Scientist: The target is a DUF4180 domain-containing protein from Cytophagales.

Target sequence: MTNHYVHEVNGEQITVFTSKETVIDNPQLFLDIIFNLPTEKIVLYKENLHESFFDLKSGVAGELLQKIVNYSMSLGIVGDFSVYQSKSLRDFIYESNKSNRIVFVSTLEEALDRLSR

Starting minibinder: NEEEEEEEEEEEIIEEILRRLSEIDEAYERNGEFSEEAIQRFLNYVEEVTEKEGLEGLIPLAIFILNLRLERRRRR

In silico complex, binder last:
Amino acid sequence: MTNHYVHEVNGEQITVFTSKETVIDNPQLFLDIIFNLPTEKIVLYKENLHESFFDLKSGVAGELLQKIVNYSMSLGIVGDFSVYQSKSLRDFIYESNKSNRIVFVSTLEEALDRLSR
Amino acid sequence: NEEEEEEEEEEEIIEEILRRLSEIDEAYERNGEFSEEAIQRFLNYVEEVTEKEGLEGLIPLAIFILNLRLERRRRR
Repeated sequence: MTNHYVHEVNGEQITVFTSKETVIDNPQLFLDIIFNLPTEKIVLYKENLHESFFDLKSGVAGELLQKIVNYSMSLGIVGDFSVYQSKSLRDFIYESNKSNRIVFVSTLEEALDRLSR
Repeated sequence: NEEEEEEEEEEEIIEEILRRLSEIDEAYERNGEFSEEAIQRFLNYVEEVTEKEGLEGLIPLAIFILNLRLERRRRR
């Protein structure tokens, strides 16, 4: 019944969103979910994001991620990103991964580590 | 093929955006602060190129990347 849990690592409290059936397909749903979670550091799974997020010209990724940063939150997205062949998407992920604010990583453990630094 | 050509166009625009961000970085290294004029010129470029090519959806992406760079610099 619970759609998230809070994990403590390195003194930081990080919320992991666990609802497998939830697919976020619009900005308002994204904000409603994220801003109702109990901590400022959030982990989502790639499968929670509609494919439009990964279509850069849609504007979805830029809009949503900028709001996370603007509200002083942090987000880890866990999944297999090697399936994407687009250079622009790879460059975007690379740029985001230069910081610990918005990270695209392959494992939950790595997301928790990056967000707790 | 048509899909491959579209990806190459997007990549070229993103690469040019990143190149122009390097100019903003260089101005910061030289002056110790970000130039509001240089940032405005970058934003005008992004708006112009995306409107001309019908890629307005890239505007939020460019703003996000710019803000990540600005945030990193200000944490010094």

All structures and binding outcomes here are computed predictions, not measurements.

The first mutant changes binder Glu15 to Asp and Ile65 to Gly. Glu15 forms a salt bridge with target Lys87 near Asp91, and Ile65 grazes target Glu95. Does this pair impair predicted binding?

Colleague: No, modelled binding is about the same, and the parent sequence stays. Asp15 loses the bridge and Gly65 has no steady contact, so neither original contact seems essential.

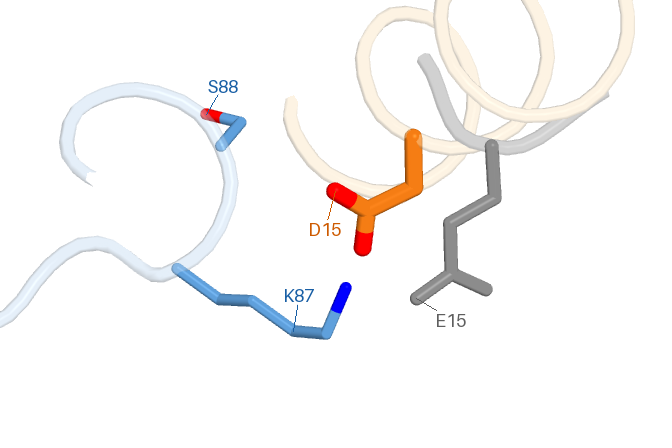
Binder Glu15 to Asp beside target Lys87 and Ser88, with the old side chain gray, the new one orange and target residues blue. These views use one predicted model apiece and draw its polar contacts as dashes; some don't hold up in repeat predictions, and the text doesn't count them.

Scientist: Binder Phe64 rests against target Leu65, Gln66, Val69, Phe92 and Ile102, while binder Arg72 lies near target Lys98. Does binding survive Phe64 to Lys with Arg72 to Leu intact?

Colleague: No, it is predicted to weaken greatly, and no reliable pose emerges. Burying a charge in that largely hydrophobic patch is a likely cause, though the two replacements aren't separated.

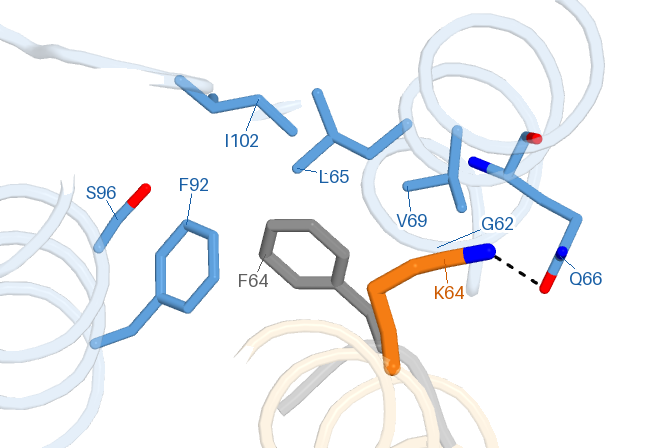
Binder Phe64 to Lys among target Leu65, Val69, Phe92 and Ile102.

Scientist: Binder Glu10 and Glu15 pair with target Lys57 and Lys87, respectively. Would Glu10 to Leu with Glu15 to Asn be preferred over the parent sequence?

Colleague: No, neither is predicted to bind better. Leu10 only brushes target Ser88, and Asn15 skims target Lys87 and Asp91. Binder Glu7 gains a hydrogen bond to target Ser86. The two salt bridges look dispensable, perhaps because water competes for those charges.

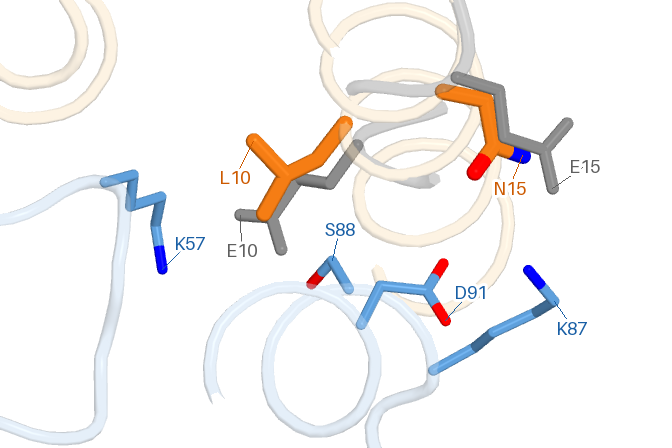
Binder Glu10 to Leu and Glu15 to Asn with target Lys57, Lys87, Ser88 and Asp91.

Scientist: Binder Glu11 lies against target Lys87 and Ser88, and binder Pro60 against target Gly62 and Glu63. Is binding preserved with Glu11 to Asp and Pro60 to Thr?

Colleague: No, predicted binding is reduced. The mutant can't be placed with confidence, so there are no contacts to explain the loss.

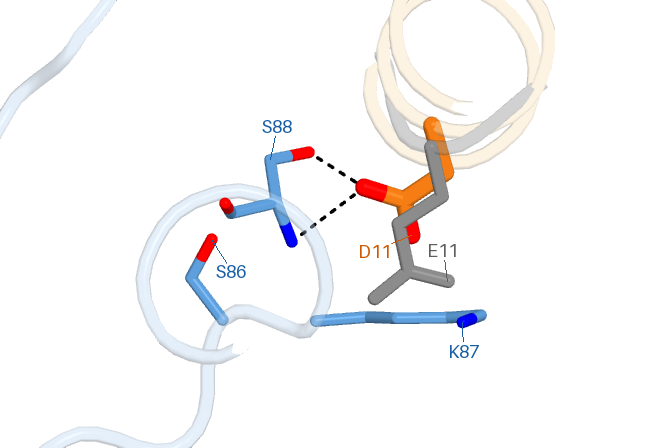
Binder Glu11 to Asp near target Ser86, Lys87 and Ser88.

Scientist: Glu71, in the binder's third helix, makes a salt bridge with target Arg101. How does the Glu71 to Gln mutant bind compared with the parent sequence?

Colleague: About equally in the prediction, so it isn't adopted. Gln71 makes only glancing contact with target Val69 and Arg101, suggesting that this bridge adds little here.

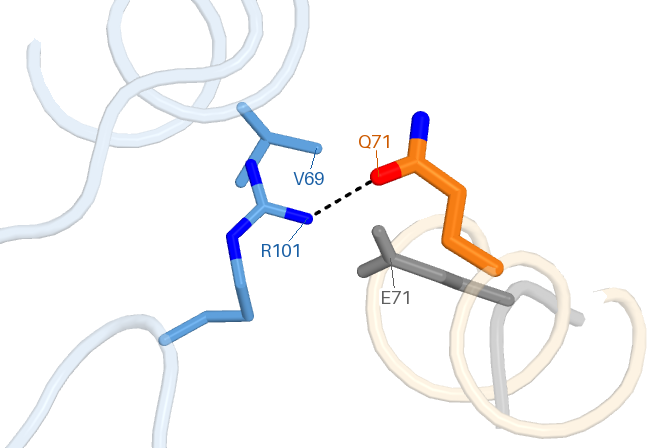
Binder Glu71 to Gln beside target Val69 and Arg101.

Scientist: Binder Leu61 touches target Leu56 and Phe92, and binder Phe64 occupies the hydrophobic patch. Do Leu61 to Tyr and Phe64 to Met impair binding?

Colleague: No, computed binding holds level, and the parent sequence stands. Tyr61 keeps target Phe92, and Met64 keeps target Leu65, Gln66 and Phe92. Binder Ile63, Ile65 and Leu68 pick up contacts, which may offset methionine's smaller footprint.

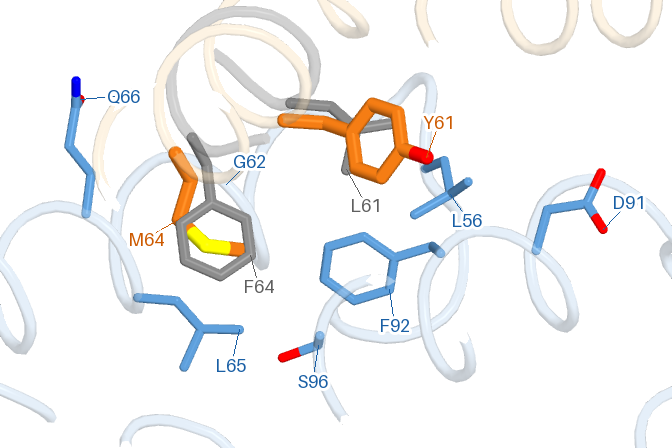
Binder Leu61 to Tyr and Phe64 to Met with target Leu56, Leu65, Gln66 and Phe92.

Scientist: Binder Leu18 meets target Glu95, and binder Pro60 meets target Gly62 and Glu63. Does binding come through Leu18 to Met and Pro60 to Glu intact?

Colleague: No, it is expected to weaken, and the pose is uncertain. Swapping a compact ring for an acid near target Glu63 may be unfavorable, but Met18 could contribute too.

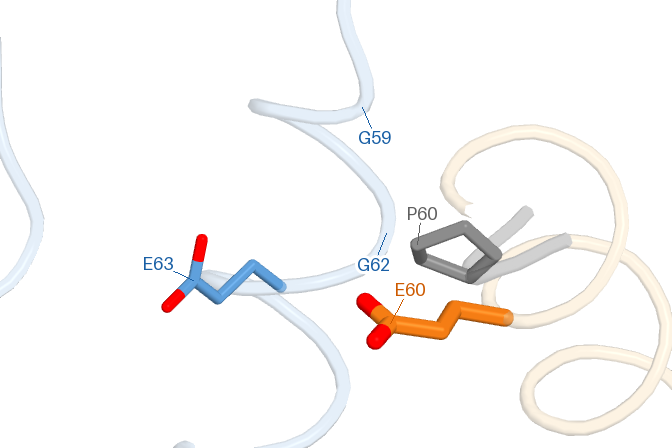
Binder Pro60 to Glu beside target Gly59, Gly62 and Glu63.

Scientist: Binder Ile65 hardly reaches target Glu95, while binder Glu71 pairs with target Arg101. Would a mutant with Ile65 to Leu and Glu71 to Asp be preferred?

Colleague: Yes, it is predicted to bind far better, and it becomes the parent sequence. Binder Leu65 now lies against target Phe92. Asp71 keeps the salt bridge and also contacts target Val69. Leucine's different branching and the shorter acid may seat the helix more snugly, though neither can be credited alone.

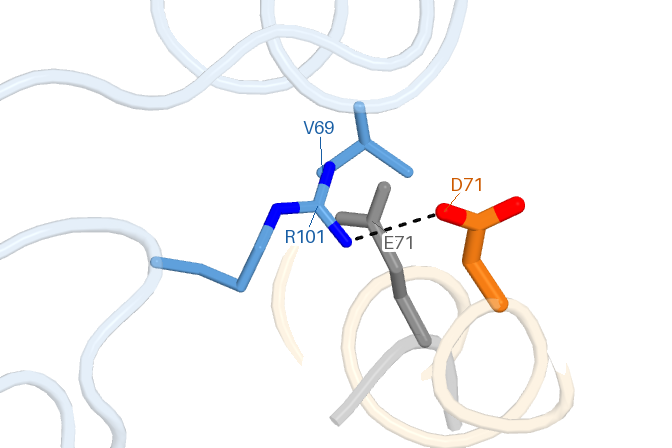
Binder Glu71 to Asp with target Val69 and Arg101, the old binder overlaid on the new pose.

Scientist: Binder Gly57 skims target residues Leu56 through Gly59, and binder Leu68 leans on target Val69 and Arg101. Is binding preserved with Gly57 to Trp and Leu68 to Glu?

Colleague: No, modelled binding falls sharply. Trp57 contacts target Leu56 and Lys57, and Glu68 hydrogen-bonds to target Ser99. Those gains may not repay the loss of leucine's nonpolar packing or the cost of fitting a bulky ring.

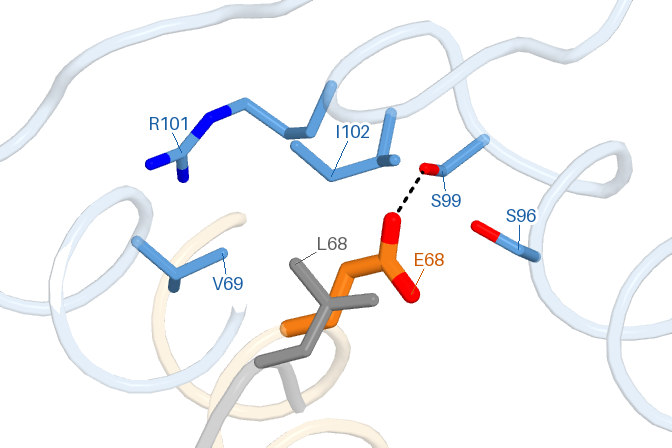
Binder Leu68 to Glu among target Val69, Ser96, Ser99 and Arg101.

Scientist: Binder Glu10 now hydrogen-bonds to target Ser88, and binder Pro60 covers target Gly59, Gly62 and Glu63. Describe how Glu10 to Asp with Pro60 to Glu compares with the parent sequence.

Colleague: It binds more weakly in the prediction. Asp10 shifts to target Lys57, while Glu60 stays against target Gly62 and Glu63, and several packing contacts elsewhere disappear. Both the missing hydrogen bond and the loss of proline's shape could matter.

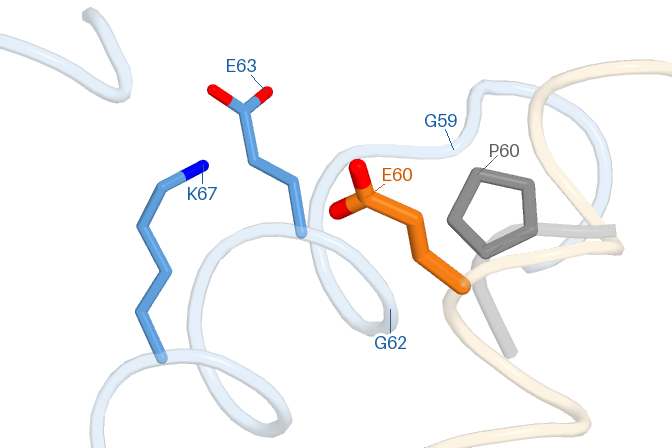
Binder Pro60 to Glu near target Gly59, Gly62, Glu63 and Lys67.

Scientist: Binder Leu18 touches target Asp91 and Glu95, and binder Phe64 spans the hydrophobic patch. Do Leu18 to Lys and Phe64 to Gln impair binding?

Colleague: Yes, predicted binding is impaired. Lys18 gains a salt bridge to target Asp91 but approaches the target's positive Lys87. Gln64 retains only target Leu65, so lost hydrophobic contact probably outweighs the new charge pair.

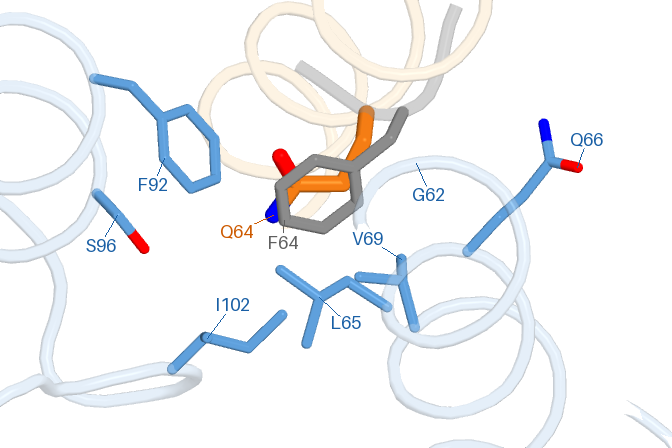
Binder Phe64 to Gln among target Leu65, Val69, Phe92 and Ile102.

Scientist: Glu7, in the binder's first helix, just reaches target Ser86. Does binding survive Glu7 to Tyr intact?

Colleague: No, it weakens in the model. Tyr7 merely grazes target Gln85, Ser86 and Lys87, and those contacts don't explain the decline.

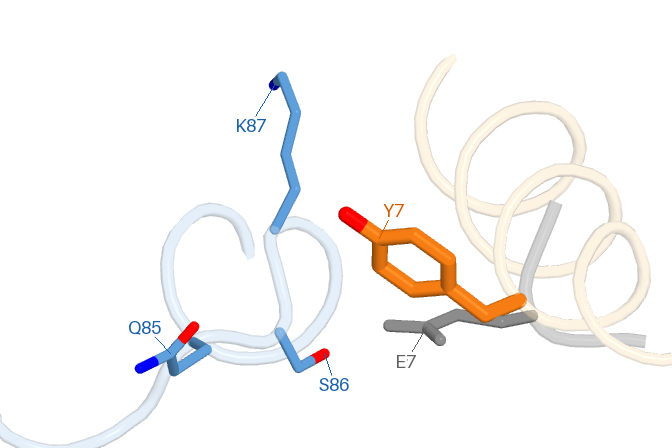
Binder Glu7 to Tyr beside target Gln85, Ser86 and Lys87.

Scientist: Binder Leu61 sits against target Leu56 and Phe92. Would Leu61 to Ile be preferred over the parent sequence?

Colleague: Yes, it is predicted to bind better and is carried forward. Ile61 contacts target Ala61 and Phe92. The two side chains are equal in size, so branching nearer the backbone probably fits this nonpolar surface better.

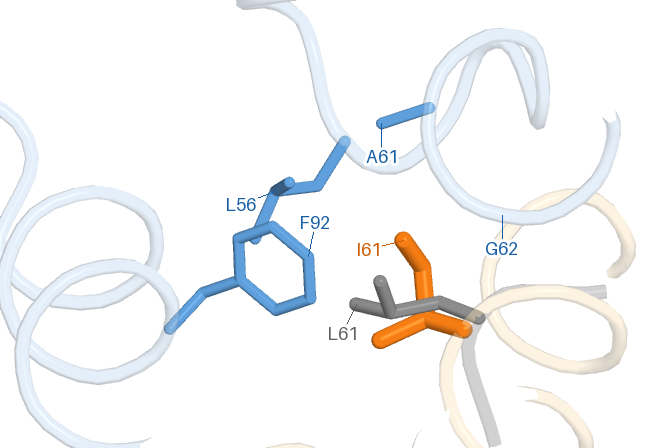
Binder Leu61 to Ile with target Leu56, Ala61, Gly62 and Phe92.

Scientist: Binder Glu15 still pairs with target Lys87. Is binding preserved with Glu15 to Asp alone?

Colleague: Yes, predicted binding is essentially preserved, and the parent sequence keeps Glu15. Asp15 holds the bridge but comes near target Asp91, apparently at little cost.

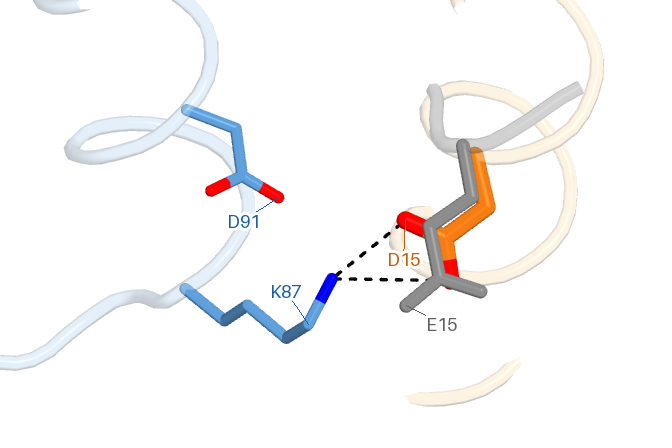
Binder Glu15 to Asp beside target Lys87 and Asp91.

Scientist: Binder Phe64 contacts target Leu65, Val69, Phe92 and Ile102, and the binder's own Leu65 contacts target Phe92 and Glu95. How does Phe64 to His with Leu65 to Gln compare?

Colleague: It is expected to bind more weakly than the parent sequence. His64 hydrogen-bonds to target Gln66 but gives up target Val69, Phe92 and Ile102, while Gln65 still touches target Phe92. Two more polar side chains probably suit this oily surface less well.

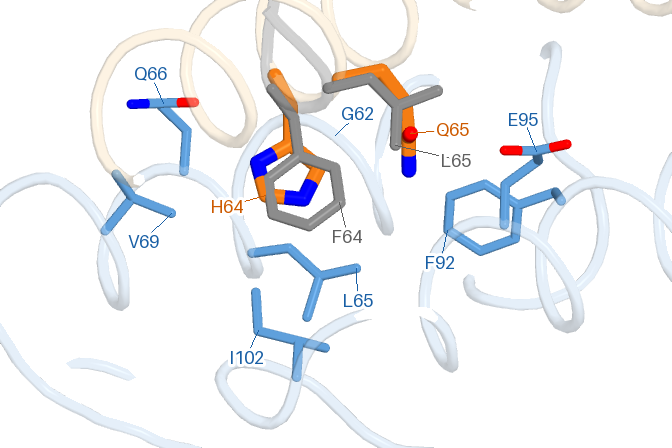
Binder Phe64 to His and Leu65 to Gln with target Leu65, Gln66, Val69, Phe92 and Glu95.

Scientist: Binder Ile14 rests on target Ser88, and binder Phe64 fills the same patch as before. Do Ile14 to Asn and Phe64 to Leu impair binding?

Colleague: Yes, computed binding declines. Asn14 keeps target Ser88, while Leu64 reaches target Leu65, Gln66 and Phe92 but not Val69 or Ile102. Methionine had that same reach in a tolerated mutant, so the difference may lie in that mutant's extra neighboring contacts, or in Asn14 here.

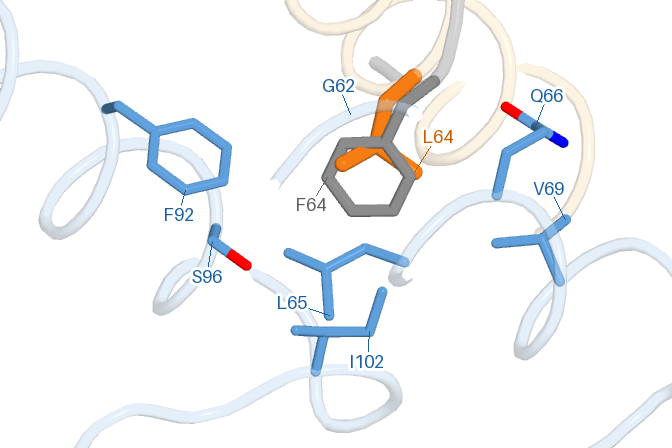
Binder Phe64 to Leu among target Leu65, Gln66, Val69, Phe92 and Ile102.

Scientist: Binder Ile63 brushes target Gln66, and binder Asn67 hydrogen-bonds to it. Does binding survive Ile63 to Lys and Asn67 to Leu intact?

Colleague: Yes, and it is predicted to improve, making this the parent sequence. Lys63 remains marginal, while Leu67 lies across target Gln66 and Val69. Target Gln66 also gains a hydrogen bond to the backbone of binder Pro60 and contact with binder Phe64. Broader nonpolar coverage is a plausible reason, though Leu67 isn't tested alone.

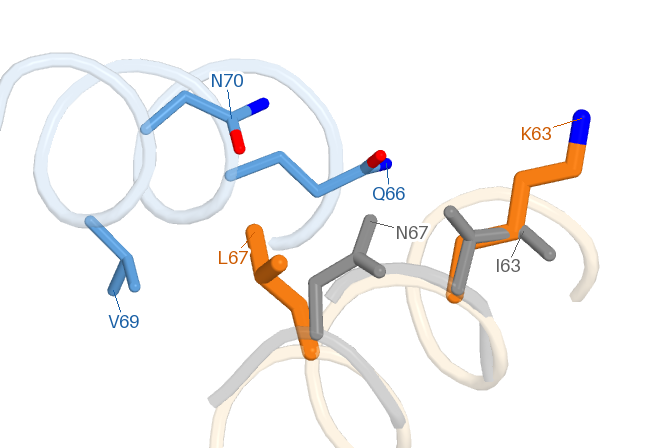
Binder Ile63 to Lys and Asn67 to Leu beside target Gln66, Val69 and Asn70.

Scientist: Binder Ile14 now lightly touches target Leu56, Ser88 and Asp91, and binder Phe64 covers the patch, including target Gln66. Would Ile14 to Gln with Phe64 to Thr be preferred?

Colleague: No, the parent sequence is predicted to bind far better. Both new residues hydrogen-bond to the target's backbone, Gln14 at Ser88 and Thr64 at Gly62 and Gln66. But threonine packs only against target Leu65, and the added bonds seem unable to replace the ring's buried surface.

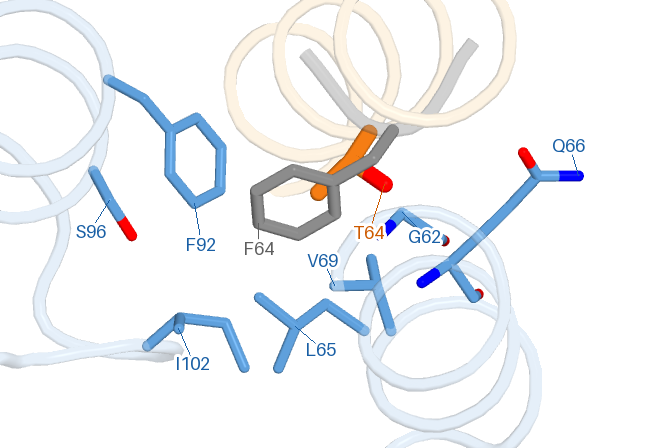
Binder Phe64 to Thr among target Gly62, Leu65, Gln66 and Phe92.

Scientist: In this parent sequence, binder Glu15 bridges to target Lys87 close to Asp91. Is binding preserved with Glu15 to Asp here?

Colleague: Yes, it is essentially unchanged in the model, and Glu15 stays. Asp15 has the same partners, suggesting that the acid's length matters little.

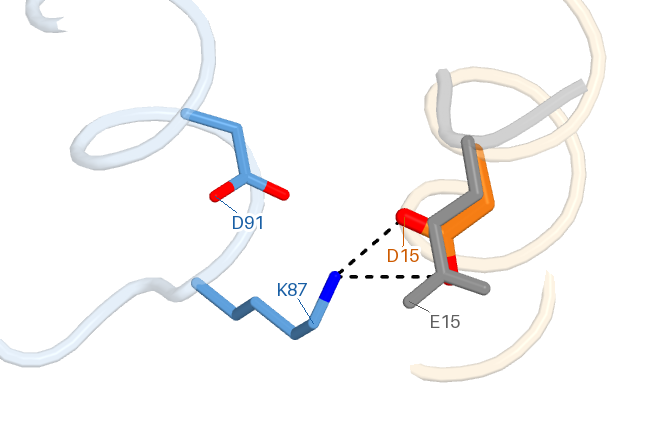
Binder Glu15 to Asp with target Lys87 and Asp91.

Scientist: Which design is best overall?

Colleague: The one carrying Leu61 to Ile, Ile63 to Lys, Ile65 to Leu, Asn67 to Leu and Glu71 to Asp, all in the binder's third helix. It is predicted to bind far better than the start, with a confidently modelled interface.

Final sequence: NEEEEEEEEEEEIIEEILRRLSEIDEAYERNGEFSEEAIQRFLNYVEEVTEKEGLEGLIPIAKFLLLLRLDRRRRR

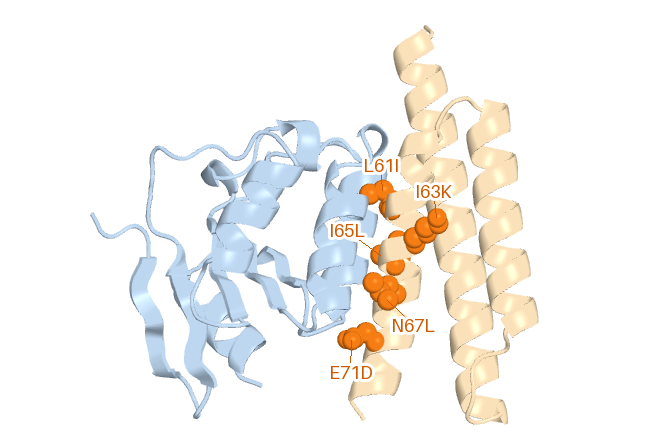
The whole final complex, with the target pale blue, the binder pale orange and side chains that differ from the start as orange spheres.

Scientist: What does this target want from a binder?

Colleague: The predictions favor a helix with a closely fitted hydrophobic face. At its center, binder Phe64 spans target Leu65, Gln66, Val69, Phe92 and Ile102. Aliphatic side chains surround it: binder Ile61 and Leu65 against target Phe92, and binder Leu67 over target Gln66 and Val69. Of these, only Ile61 shows its benefit in isolation. Binder Pro60 fits against target Gly59, Gly62 and Glu63, and a short acid at binder position 71 reaches both target Val69 and Arg101. The first helix's salt bridges appear less important.

The predictions argue against small, polar or charged residues at binder position 64, against replacing Pro60 with Thr or Glu, and against Trp57 combined with Glu68, although all that evidence comes from paired replacements. Tyrosine at binder position 7 is disfavored on its own. Above all, they favor keeping hydrophobic coverage over trading it for extra hydrogen bonds or salt bridges.